# Designing a minibinder for Galdieria Replication factor A protein 3

Target, Replication factor A protein 3 from Galdieria: MTTVSALPTEKAPFVNGSTIRQYVGKKVFIAGKVISLREGTLLVQTSDQQQLQIFGSRCTVGEGVPILCLVFVSPNGTATEIQTFPAGNNFDLNLYEEVSKFCNGPFASLF

Starting binder: SYKFIVSKLHPKKNKKEIVKNFKEFGKYVEEKYPGVSLEVLKEDEEDLDLRYRISKGEPSHEIILEDDGNDDDLVLSIILN

Modelled complex:
């Protein structure tokens, strides 16, 4: 598989369940594991072990699979899916959690 | 499989400070992930390619500061594999 530039060119911060609310009205990347998908509503356990509801999801991966999701952040603590990427079982959610903290911590200007 | 790449551009006029901040950030990575260290592929007046490869099998996750041929900017990338 070649390196894919077909991902959205939108630049968006990496967030976790604790920081996503700072981005109401904006697009963000958030990673987690699928808890459930019912009638287009995706429930995700975030990298920092919180739960997030994502509406309008076209996600097809099953429970427990890591995903990276580009979402629009809603005022009520939920989000709307723009695009979800199956990350695969080798995706390091612990590394993602550290990346999200770097992006929202003392090195934020670097990311 | 796919790579997920998120990048930020940094003006080359700030190269010394960006490299310093990247290396300071990298010390935090080294503390969190024992056995991971800075890989210096290029670091001179004209070129830059600094990487952290965080392996958990193949392919690895990477955090890269590089000069990719853009005349005005350095590129900081996070590659999730």
């Amino acid at each position: 598989m070649t390196t894919v530039s077909a991902l959205p060119t939108e630049k968006a911060p990496f967030v976790n369940g604790s920081t996503i609310r700072q981005y109401v009205g904006k697009k963000v990347f958030i990673a987690g594991k699928v808890i459930s998908l019912r009638e287009g509503t995706l429930l995700v356990q975030t990298s920092d072990q919180q739960q997030l509801q994502i509406f309008g999801s076209r996600c097809t991966v099953g429970e427990g699979v890591p995903i990276l999701c580009l979402v629009f952040v809603s005022p009520n603590g939920t989000a709307t899916e723009i695009q979800t990427f199956p990350a695969g079982n080798n995706f390091d959610l612990n590394l993602y959690e550290e990346v999200s903290k770097f992006c929202n911590g003392p090195f934020a200007s670097l990311f | 499989s796919y790579k997920f790449i998120v990048s930020k551009l940094h003006p080359k006029k700030n190269k010394k400070e960006i490299v310093k901040n990247f290396k300071e950030f990298g010390k935090y990575v080294e503390e969190k992930y024992p056995g991971v260290s800075l890989e210096v592929l290029k670091e001179d007046e004209e070129d830059l390619d600094l990487r952290y490869r965080i392996s958990k099998g193949e392919p690895s996750h990477e955090i890269i500061l590089e000069d990719d041929g853009n005349d005005d900017d350095l590129v900081l990338s996070i590659i999730l594999n």

None of these binders has been made or assayed; all structures and binding effects are predictions.

## The binder's sheet and its surroundings

Problem: Would you expect I5V/V29I, in the binder's first strand and helix, to destabilise the complex?

Solution: No, stability likely stays the same, and the starting design remains the baseline. I5 rests on target T3, whereas the shorter valine only grazes V4, S5 and A6. Neither residue at binder position 29 holds a steady target contact.

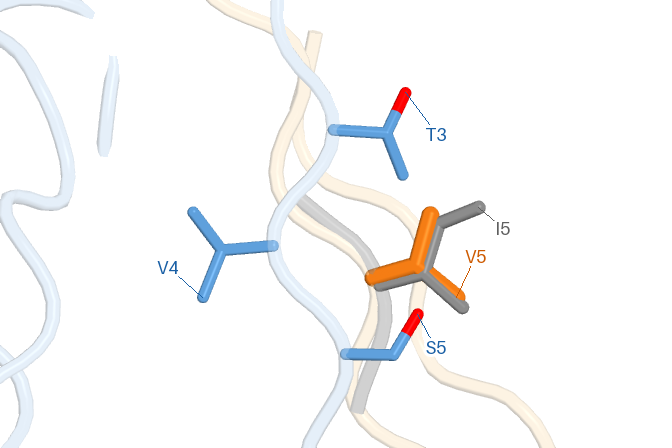
I5V near target T3, V4 and S5, with the old binder overlaid on the new pose (old side chain gray, new orange, target blue). Each close-up shows one of several predicted models, with close polar atoms joined by dashes; the description keeps to bonds found in a majority of the models.

Problem: Does P59N, in the fourth strand, leave binding intact?

Solution: Yes, and it is predicted to improve it, so this mutant becomes the baseline. Proline has no lasting target contact and cannot donate a hydrogen bond. Asparagine forms one with target D92, which plausibly outweighs the loss of binder K32's salt bridge to target E98.

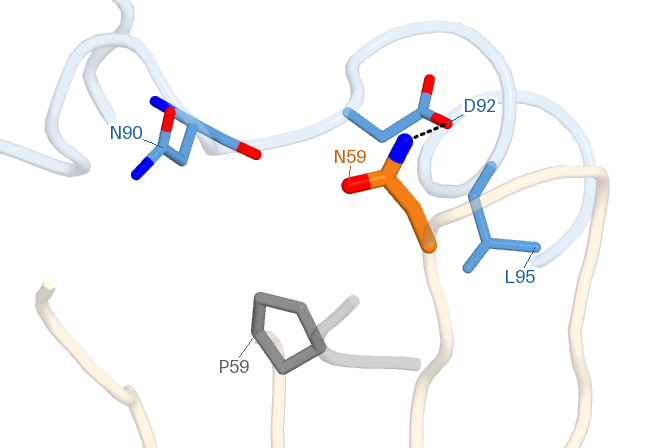
P59N near target N90, D92 and L95, with the old binder overlaid on the new pose.

Problem: Say whether I54V, in the third strand, raises binding.

Solution: It doesn't; predicted binding is flat and the baseline stands. The shorter valine loses touch with target F102, while binder N21 and N59 pick up target L110 and L95, perhaps compensating.

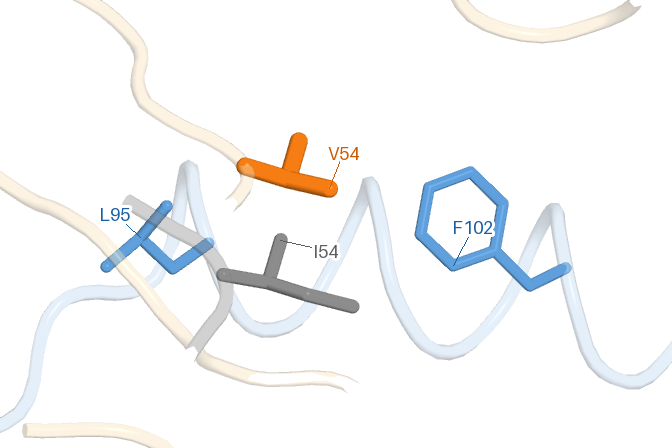
I54V near target L95 and F102.

Problem: Should K8Y, in the first strand, be avoided?

Solution: Not necessarily; it is modelled as neutral and is not kept. Lysine's hydrogen bonds to the backbone of target S109 and F111 give way to one with A12, and contact with F111 persists. Binder K3 and I5 also gain backbone bonds to target T2 and V4.

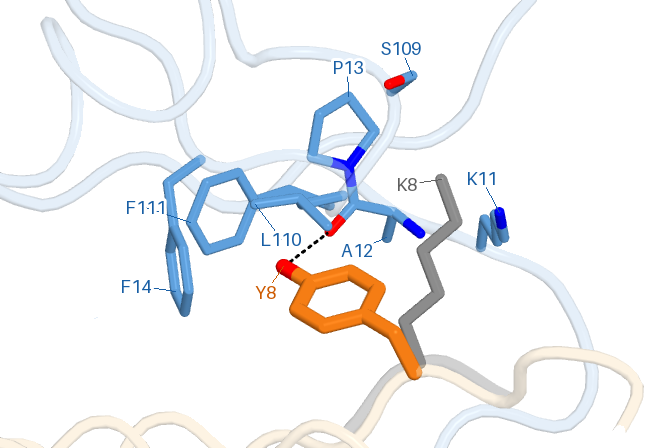
K8Y near target A12, F14, S109 and F111.

## Around the target's phenylalanines

Problem: Classify the effect of E24W, in the helix, on affinity: enhancing, neutral or detrimental?

Solution: Detrimental, by prediction, so it is dropped. Glutamate and tryptophan both lie against target F107. The contacts don't explain the decline, though the bulky ring may fit poorly.

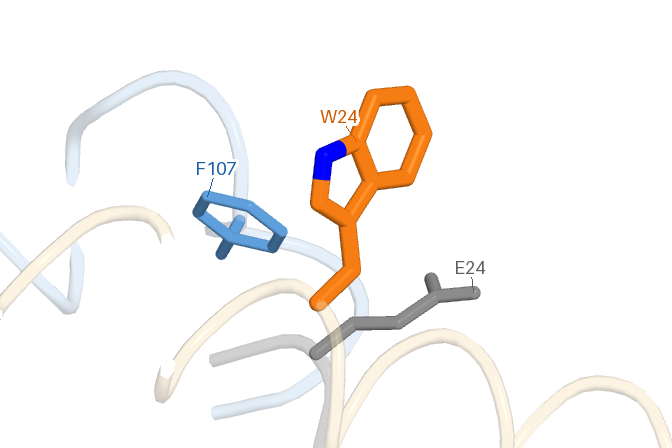
E24W beside target F107.

Problem: Would K8Y/Y33F/I54V make a stronger or weaker binder?

Solution: Stronger, as modelled, and this is the new baseline. Y8 again bonds to the backbone of target A12. Without its hydroxyl, binder loop residue 33 shifts from target E98 and F102 to K101 and F102; binder V54 and Y28 also touch F102. The other two swaps are neutral singly, but Y33F is never tried alone, so the gain may need the combination.

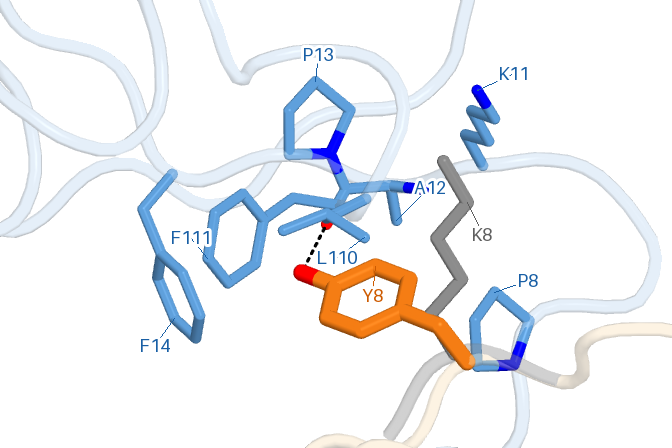
K8Y near target A12, F14 and F111.

Problem: Would you expect F4I, in the first strand, to destabilise the complex?

Solution: No, the complex is likely stabilised, and the swap is kept. Isoleucine gives up contact with target V4 but retains L68, F85 and A87. Its branched side chain favors strands and may fit this hydrophobic patch better than a ring.

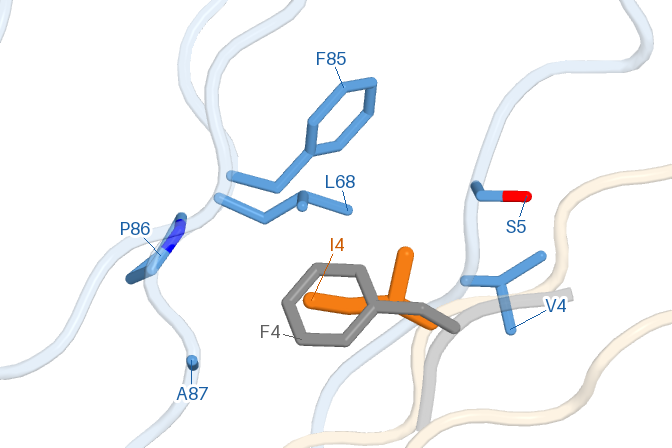
F4I near target V4, L68, F85 and A87.

Problem: Does I78V, in the fifth strand, leave binding intact?

Solution: Yes, and computed binding improves, so it joins the baseline. Both side chains meet target F14 and F111. Removing one carbon may ease crowding, although the contacts show no cause.

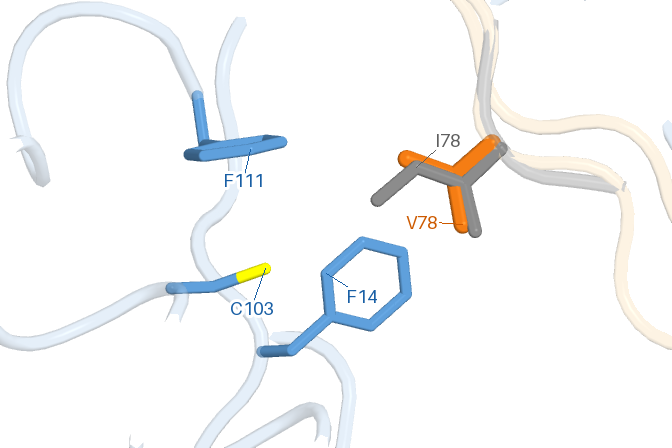
I78V near target F14, C103 and F111.

## The binder's loops and the target's helices

Problem: Say whether N81Q, at the binder's C-terminus, raises binding.

Solution: It doesn't; predicted binding is level, so the baseline holds. Both amides merely brush target F91.

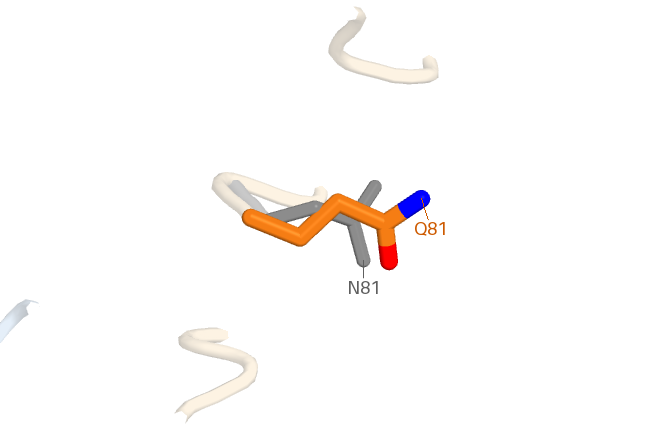
N81Q, with no target residue close enough to draw.

Problem: Should G35I, in the loop after the helix, be avoided?

Solution: Not necessarily; it is predicted to be neutral and is left out. Isoleucine reaches target E98, which glycine does not, but binder K56 loses its salt bridge to that residue. The effects may cancel.

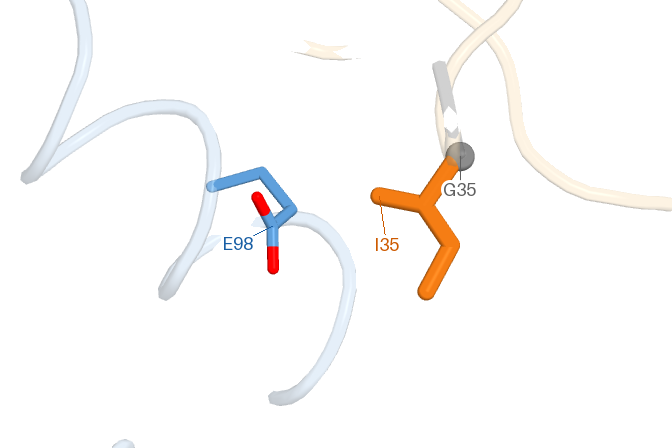
G35I beside target E98.

Problem: Is F22Q, in the helix, enhancing, neutral or detrimental for affinity?

Solution: Strongly detrimental in the model, and it is discarded. Glutamine makes fuller contact with target L110 than phenylalanine does, and other contacts appear too, yet binder Y28 and I63 both lose target F102. The ring probably supports the binder's own core, positioning its neighbours.

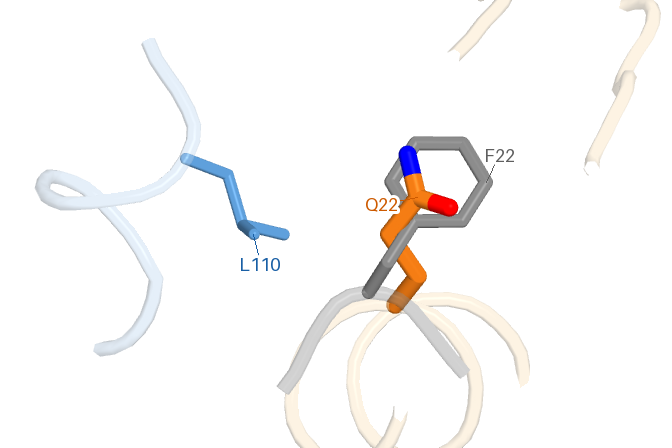
F22Q beside target L110.

Problem: Would you call H61V/N81Q a stronger or weaker binder?

Solution: Stronger, by prediction, and both swaps carry forward. In the fourth strand, histidine touches target L95, while valine covers L95 and V99, a good nonpolar match. Binder K56 also gains target N94. Q81 has no steady contact and is neutral alone, so H61V is the likely cause.

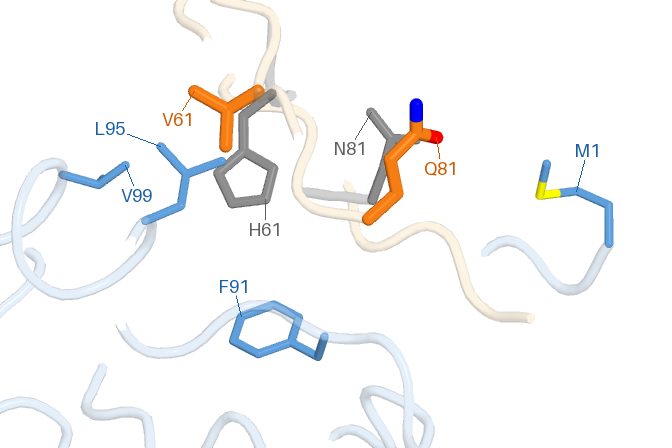
H61V/N81Q with target M1, F91, L95 and V99.

## Near target F14 and the target's C-terminus

Problem: Would you expect Y8W to destabilise the complex?

Solution: No, stability is likely unchanged, and tyrosine stays. Tryptophan keeps the contacts with target F14 and F111 but loses the hydrogen bond to A12, suggesting that this bond is dispensable.

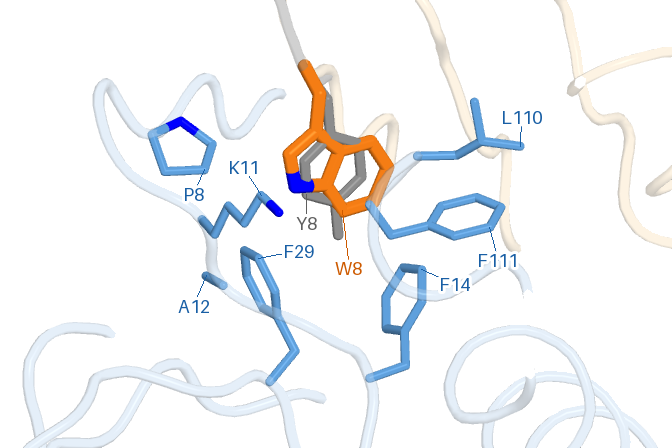
Y8W near target A12, F14 and F111.

Problem: Does V6I/F25V, in the first strand and helix, leave binding intact?

Solution: No, predicted binding falls sharply, so neither is kept. Binder I6 adds target L68 to its contacts with F14 and F29. Binder F25 spans target F102, F107, L110 and F111, but valine reaches only the first two. Losing that ring is the natural suspect, though neither swap is tried separately.

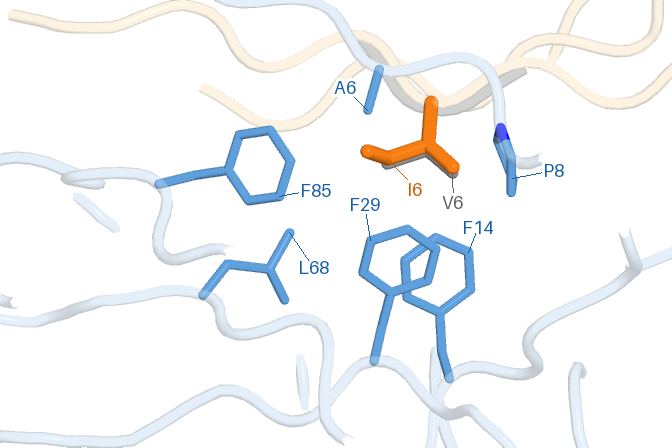
V6I near target F14, F29 and L68.

Problem: Say whether E24A raises binding.

Solution: It doesn't; computed binding is flat and the baseline keeps glutamate. Alanine still touches target F107. Together with E24W, this suggests that the charge is optional but a large ring is unwelcome.

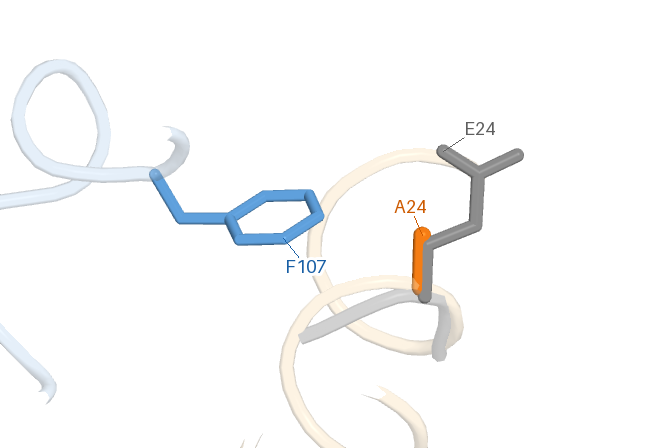
E24A beside target F107.

Problem: Should L80V, in the fifth strand, be avoided?

Solution: Yes, predicted binding drops, so leucine stays. Leucine bridges target F14 and F91, whereas valine appears too short and keeps only F91. Binder Y2 also loses target A87 and G88.

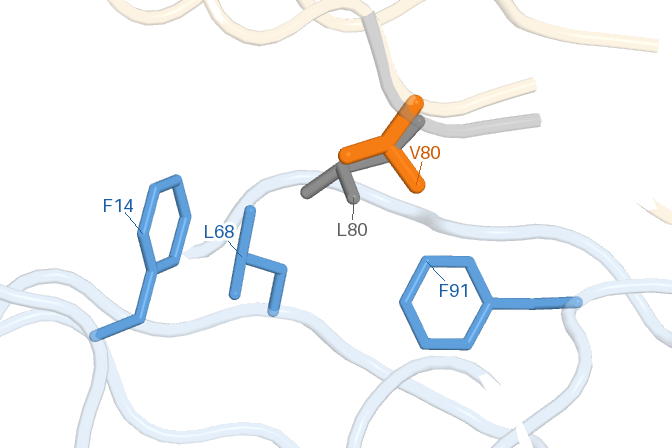
L80V near target F14, L68 and F91.

Problem: How would you classify H10F, in the first strand: enhancing, neutral or detrimental?

Solution: Neutral, as modelled, and the baseline is unchanged. Phenylalanine still leans on target L110 but lacks histidine's hydrogen bond to its backbone, so that bond seems to matter little.

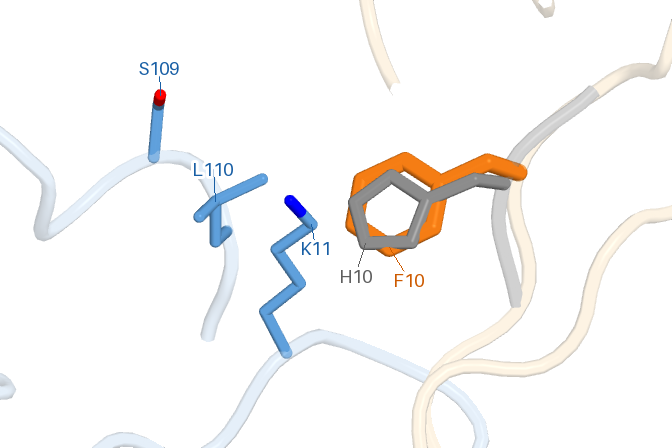
H10F near target K11, S109 and L110.

## The whole interface

The best design carries F4I/K8Y/Y33F/I54V/P59N/H61V/I78V/N81Q and is predicted to bind far better than the starting one.

Final binder: SYKIIVSYLHPKKNKKEIVKNFKEFGKYVEEKFPGVSLEVLKEDEEDLDLRYRVSKGENSVEIILEDDGNDDDLVLSVILQ

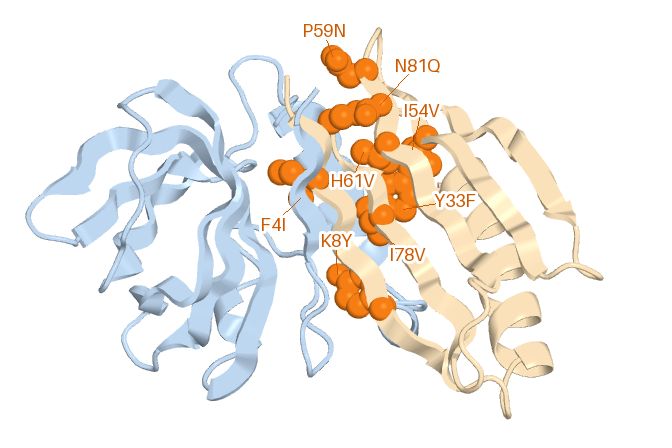
The final complex, with the target pale blue, the binder pale orange and the changed side chains as orange spheres.

The predictions favor a binder whose first strand pairs backbone to backbone with target T2, V4 and A6, beside a broad hydrophobic interface. On the binder, they favor compact branched side chains at I4 (against target L68, F85 and A87), V61 (L95 and V99) and V78 (F14 and F111), with leucine's longer reach at 80 (F14 and F91).

Binder F25, Y28 and F33 gather aromatic rings around target F102, and either tyrosine or tryptophan at binder position 8 covers target F14 and F111. At the polar rim, the models favor binder N59 as a hydrogen-bond partner for target D92.

They disfavor glutamine in place of binder F22, tryptophan at 24, valine at 80 and the pair V6I/F25V.